Student: The target is a bacterial acyltransferase: MVLGDNFAVHTSIKIICFNNIIFGKNVLIGWEVFIMDTAFHSIVDKKTGEDVGEVSAPIIIGDNCWIGSKVDILKGARLPNNCIVGFGSLLTKDYGFPEYCVVAGNPPKVIKMGVYRDPER

The starting minibinder is: MSRIVRPLFGPGLRVTPDPVDIDLEPGEIVEGLDEDGNVALFEIVSIEVFDNPETGAKEVEIRSRLVERR

Predicted structure:
């Protein structure tokens, strides 16, 4: 059997929303991106018996961000306008990233400043 | 007849547990990123929405296929 046809590449974006997930205007997002604003379960402090942090927290991505493929975005993550997230990064909270930067990795770090995606290109 | 091509998240996106407002339909052609990080055109294949009664979360899966590289 010979397979000489155009075999389509299928991709997906999966979103699990318990709280609130907001993307601004003109966000370019890759595929195999997973976005989830909840951990579903409490974490409990061993000494006090009290919950540690929040089970869920909103995710807010600013305008004109560029989210690479295979990025995971978890509860409480926040990006200002005009940021780029490198392929395969894991965002797990608000890191306080500045505008006009590239962030990447797990944990993510600013790897370049003073850059942005030109939406006209 | 010309296709209208738009960014996937051009007008922005808000997902909440109720209501979900996703302005996409199967068959639409949108911009996305291919496996090399280049902008390409994708056809929306399906948009699946599941209200998970065990967790109270809204689960959304947007599937697409590559239709044109730049």
């Amino acid at each position: 059997m010979v397979l000489g046809d155009n075999f389509a590449v299928h991709t997906s974006i999966k979103i699990i929303c318990f709280n609130n997930i907001i993307f601004g205007k003109n966000v370019l997002i890759g595929w195999e991106v997973f976005i989830m604003d909840t951990a579903f379960h409490s974490i409990v402090d061993k000494k006090t018996g009290e919950d540690v942090g929040e089970v869920s927290a909103p995710i807010i991505i600013g305008d004109n961000c560029w989210i690479g493929s295979k990025v995971d975005i978890l509860k409480g993550a926040r990006l200002p306008n005009n940021c780029i997230v490198g392929f395969g990064s894991l965002l797990t909270k608000d890191y306080g990233f500045p505008e006009y930067c590239v962030v990447a990795g797990n944990p993510p770090k600013v790897i370049k400043m003073g850059v942005y995606r030109d939406p006209e290109r | 007849m010309s296709r209208i091509v738009r960014p996937l998240f051009g007008p922005g996106l808000r997902v909440t547990p109720d209501p979900v407002d996703i302005d996409l339909e199967p068959g639409e052609i949108v911009e996305g990123l291919d496996e090399d990080g280049n902008v390409a055109l994708f056809e929306i294949v399906s948009i699946e929405v599941f209200d998970n009664p065990e967790t109270g979360a809204k689960e959304v899966e947007i599937r697409s296929r590559l239709v044109e590289r730049r």

Tutor: Every structure and binding change here is computed, and none has been confirmed by measurement.

Student: What is the expected affinity change for Ala57→Lys?

Tutor: A large decrease. The binder's Ala57 lies against the target's Phe18, and with lysine no reliable complex emerges. A long, charged chain probably fits poorly there, so the starting design remains the incumbent.

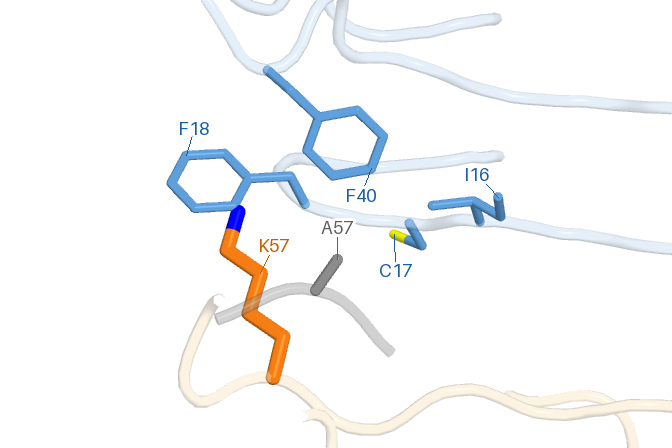
Ala57→Lys overlaid on the earlier pose near Phe18 and Phe40, with the old side chain gray, the new one orange and target residues blue. In every panel, a dashed line is a polar contact in that particular model; only those that persist from model to model count as bonds in the text.

Student: How does Ala57→Met bind compared with the incumbent?

Tutor: Far more weakly, by prediction, again without a dependable pose. Methionine is uncharged and hydrophobic, which suggests that the difficulty beside the target's Phe18 is size.

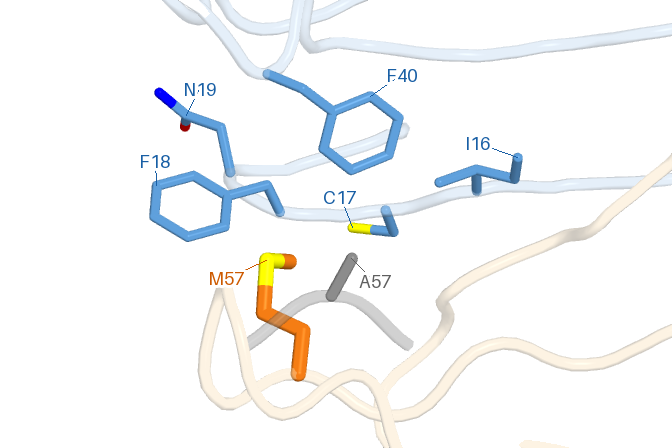
Ala57→Met overlaid on the earlier pose near the target's Phe18 and Phe40.

Student: Does Val60→Gln make this a weaker binder?

Tutor: Yes, it is predicted to be much weaker, and its placement is uncertain. Val60 pairs backbone to backbone with the target's Ile15. Glutamine could make that hydrogen bond too, but it lacks valine's strand-favoring branch and brings a polar group near isoleucine.

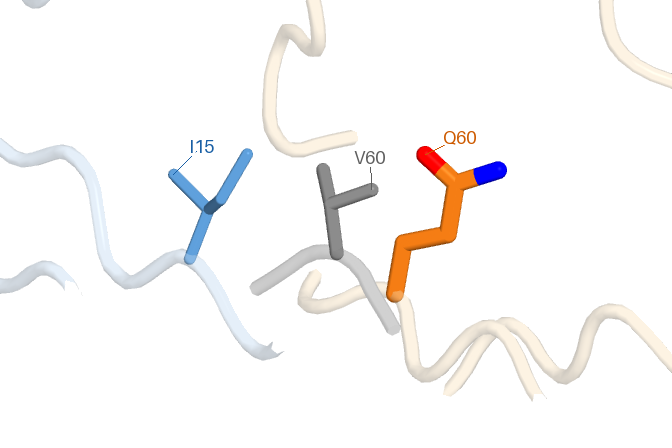
Val60→Gln overlaid on the earlier pose beside the target's Ile15.

Student: Should I expect Leu8→Glu/Phe42→Leu to leave binding intact?

Tutor: No, expect it to worsen. Leu8 covers the target's Ile29 and Trp31, and Phe42 also meets Trp31. The candidate has no trustworthy pose. Adding charge and removing a ring could each spoil this hydrophobic patch.

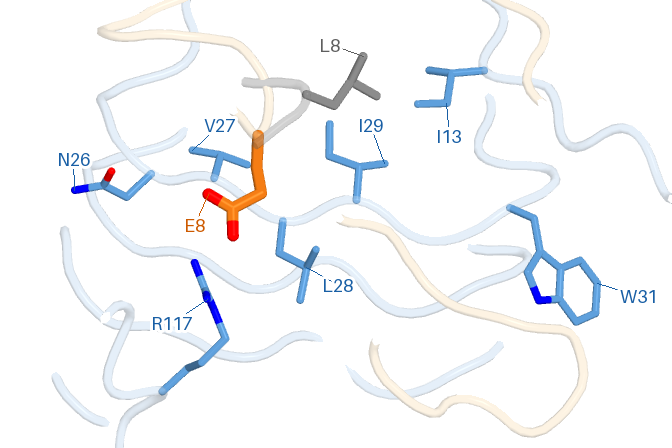
Leu8→Glu with target residues including Ile29 and Trp31.

Student: Does Pro11→Asp make the association less stable?

Tutor: No, it is predicted to become more stable, and this is the new incumbent. Both residues only graze the target's Lys25, while the binder's Ala57 gains contact with Phe40. Aspartate may relax the loop or complement the lysine's charge, but no salt bridge appears, so the cause is unclear.

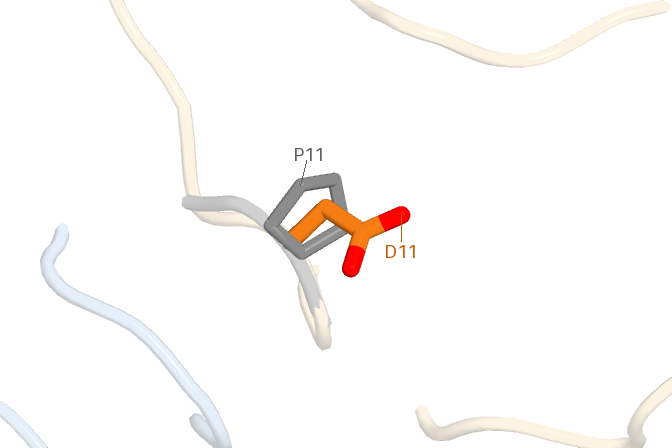
Pro11→Asp, with no target residue close enough to be drawn.

Student: With Asp11 carried forward, what affinity change is expected from Ser64→Phe?

Tutor: A steep drop, with no convincing complex. Ser64 pairs with the backbone of the target's Thr11 and makes a further hydrogen bond to it. Phenylalanine loses the hydroxyl and may crowd the paired strands.

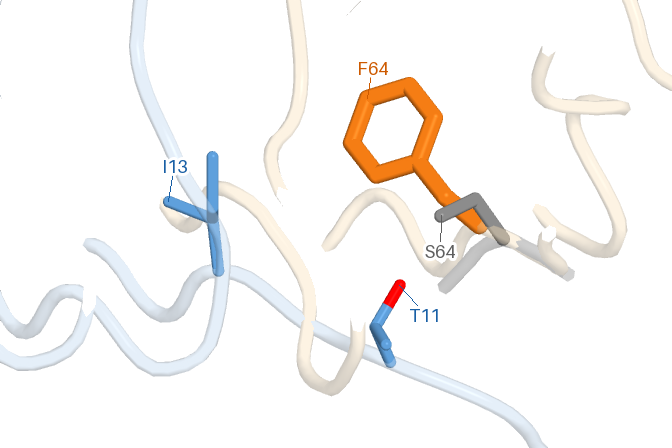
Ser64→Phe overlaid on the earlier pose near the target's Thr11 and Ile13.

Student: How does Pro7→Ala/Gly10→Ala compare with the incumbent?

Tutor: Its predicted binding is far weaker, and its pose is unresolved. Pro7 only brushes the target's Val27, Leu28 and Arg117, while Gly10 makes a backbone hydrogen bond with Asn26. Those contacts don't explain so large a loss.

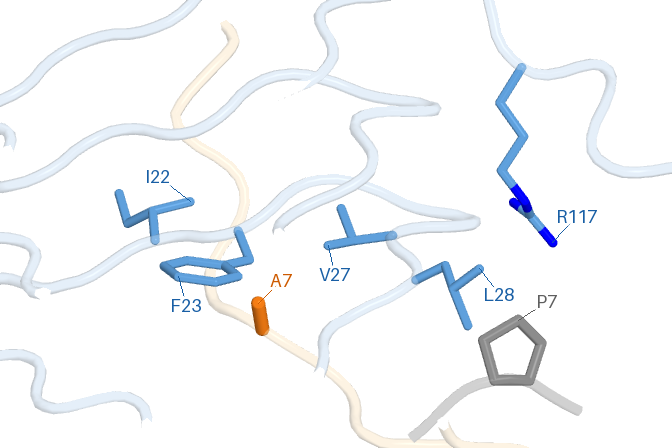
Pro7→Ala overlaid on the earlier pose near the target's Val27, Leu28 and Arg117.

Student: Does Glu59→Leu weaken binding?

Tutor: Yes, in the prediction. Glu59 rests on the target's Ile16, whereas leucine only skims Lys14, Ile15 and Ile16. The binder's Glu61 gains a salt bridge to Lys14 and Pro7 meets Asn26, but Ala57 loses Phe40. A more hydrophobic side chain apparently need not pack better.

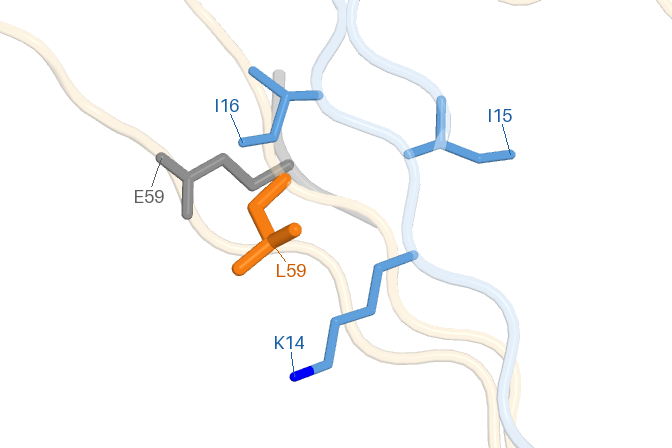
Glu59→Leu beside the target's Lys14, Ile15 and Ile16.

Student: Should I expect Val60→Asp to preserve binding or alter it?

Tutor: Expect a sharp turn for the worse, with no credible pose. Aspartate is a poor strand former and would put a charge by the target's Ile15. As with glutamine, this points to a need for a hydrophobic, strand-favoring residue.

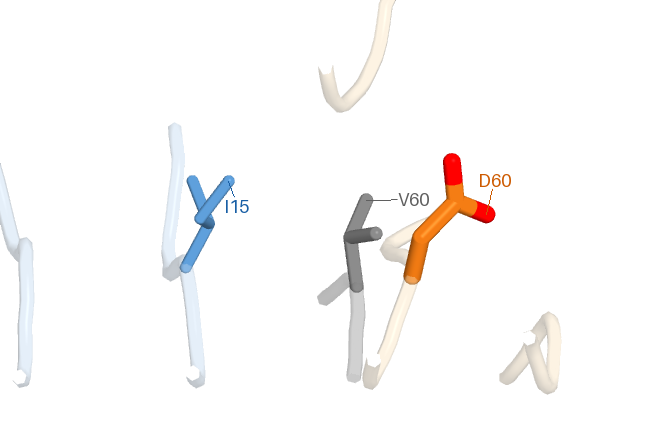
Val60→Asp overlaid on the earlier pose beside the target's Ile15.

Student: Does Asp34→Glu/Arg65→Lys destabilize the association?

Tutor: No, computed stability is about the same, so the incumbent stays. Lysine lies on the target's His10 as arginine does, and Glu34 just reaches Ser69, where aspartate has no steady partner. The binder's Glu35 gains a salt bridge to Lys70 and contact with Phe87, but Leu33 loses Gly68 and Ser64 loses its extra hydrogen bond to Thr11. These shifts may cancel.

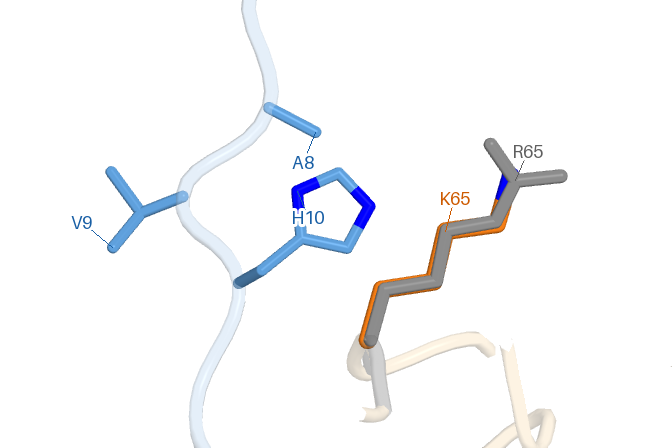
Arg65→Lys near the target's Ala8, Val9 and His10.

Student: What should Leu8→Ser/Ala57→Arg do to affinity?

Tutor: It is predicted to fall heavily, with no well-defined complex. Serine shortens the side chain covering the target's Ile29, and arginine adds bulk by Phe18 and Phe40. Either could be responsible, though the result fits the other large residues tried at 57.

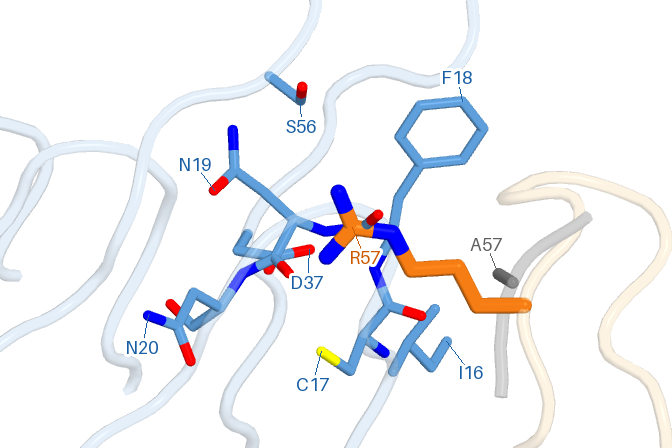
Ala57→Arg overlaid on the earlier pose near the target's Ile16, Cys17 and Phe18.

Student: How does Leu33→Ala/Gly56→Tyr bind relative to the incumbent?

Tutor: Much more weakly, as modelled, with no reliable placement. Leu33 nestles among the target's Leu28, Gly30, Trp66 and Gly68, while Gly56 hardly reaches Phe18. Alanine may leave a gap and tyrosine may crowd its surroundings, but their effects can't be separated.

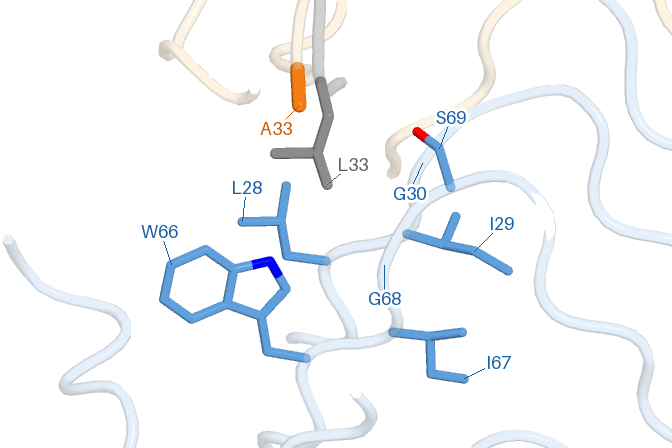
Leu33→Ala overlaid on the earlier pose near the target's Leu28, Gly30, Trp66 and Gly68.

Student: Does Pro7→Val/Gly32→Ala give a weaker binder?

Tutor: Yes, far weaker by prediction, and the pose is in doubt. Pro7 sits lightly by the target's Val27, Leu28 and Arg117, and Gly32 by Leu28 and Ile29. There may be no room for a methyl at 32, but these faint contacts settle little.

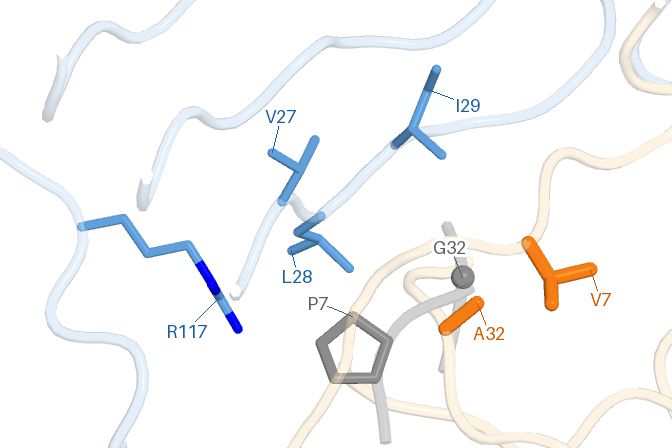
Pro7→Val/Gly32→Ala overlaid on the earlier pose near the target's Val27, Leu28 and Ile29.

Student: Should I expect Phe9→Trp to leave binding as it is?

Tutor: No, the prediction is worse. Both rings contact the target's Phe23, Val27 and Ile29, so the larger one finds no new partner. The binder's Phe42 gains Thr11 while Ala57 loses Phe40, hinting that the extra bulk shifts the binder.

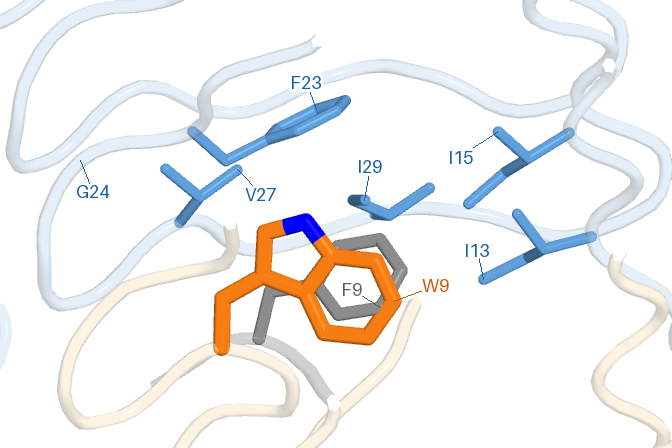
Phe9→Trp among the target's Phe23, Val27 and Ile29.

Student: Does Pro7→Gln/Pro19→Gly make the complex less stable?

Tutor: No, it is predicted to be far more stable, and becomes the incumbent. Gln7 skims the target's Asn26, Val27 and Arg117, about as lightly as proline touches that area, and neither residue at 19 has a steady target contact. The contacts don't explain the gain. Removing prolines may let the backbone settle better, especially at 19, which lies in a strand.

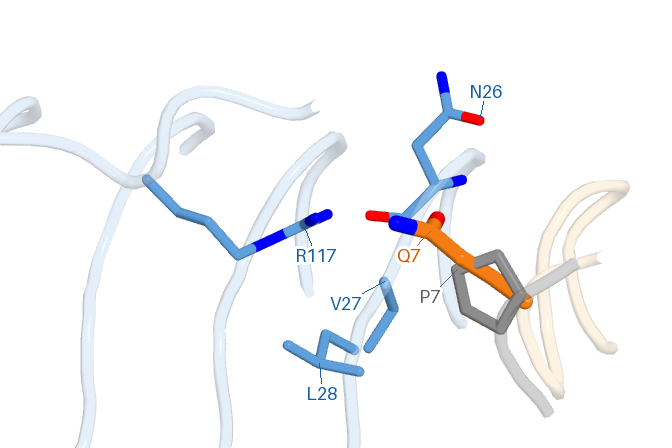
Pro7→Gln near the target's Asn26, Val27, Leu28 and Arg117.

Student: With Gln7 and Gly19 also kept, what affinity change is expected for Pro17→Leu?

Tutor: A large decrease, with no dependable pose. Pro17 lies against the target's Phe18. Its compact ring probably shapes the loop and fits that surface in a way leucine cannot.

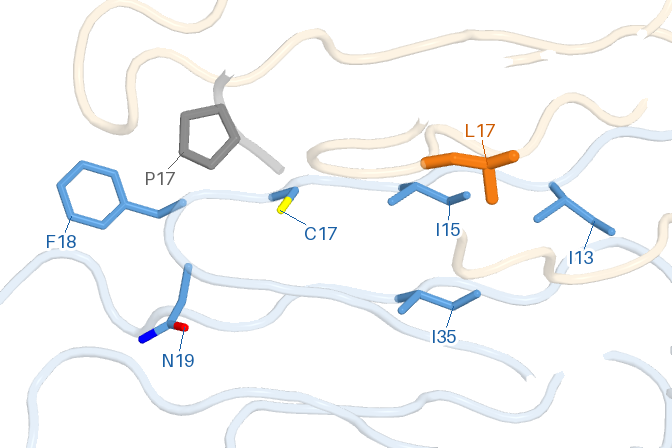
Pro17→Leu overlaid on the earlier pose near the target's Cys17, Phe18 and Asn19.

Student: How does Gln7→Ala/Gly10→Ala bind compared with the incumbent?

Tutor: About equally well, by prediction, so the incumbent stands. Ala7 settles against the target's Asn26, and Ala10 keeps the backbone hydrogen bond to it. The binder's Phe9 gains packing and a backbone bond with Val27, while Leu13 loses Ile21. This candidate differs from the much poorer Pro7→Ala/Gly10→Ala only in having Gly19, which suggests that position matters from outside the interface.

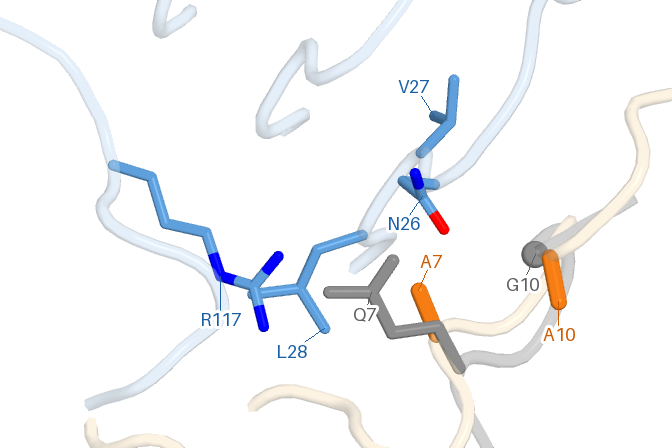
Gln7→Ala/Gly10→Ala near the target's Asn26, Val27, Leu28 and Arg117.

Student: Which design is best overall?

Tutor: The one carrying Pro7→Gln/Pro11→Asp/Pro19→Gly, predicted to bind far better than the start and with a confidently modelled interface: MSRIVRQLFGDGLRVTPDGVDIDLEPGEIVEGLDEDGNVALFEIVSIEVFDNPETGAKEVEIRSRLVERR

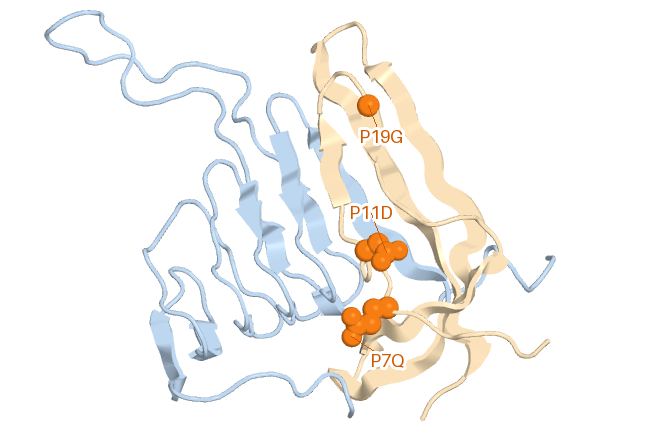
The final complex, with the target pale blue, the binder pale orange and side chains that differ from the start as orange spheres.

Student: What does this target want from a binder?

Tutor: The predictions favor backbone pairing along two target stretches: binder residues 58, 60, 62 and 64 with Cys17, Ile15, Ile13 and Thr11, and residues 13 and 15 with Phe23 and Ile21. Along the first, they favor small Ala57, branched, hydrophobic Val60, small, polar Ser64, and Glu59, which in the final design forms a salt bridge with the target's Lys14.

They also favor phenylalanine over tryptophan at 9, against the target's Phe23 and Ile29, and proline at 17, against Phe18. Hydrophobic Leu8, Leu33 and Phe42 seem worth keeping around the target's Ile29, Trp31 and Trp66, although each was changed only alongside another residue.

They disfavor bulk at 57 and 64 and polar side chains at 60. The predicted gains come from replacing prolines with little or no target contact, so the backbone around the interface deserves attention too.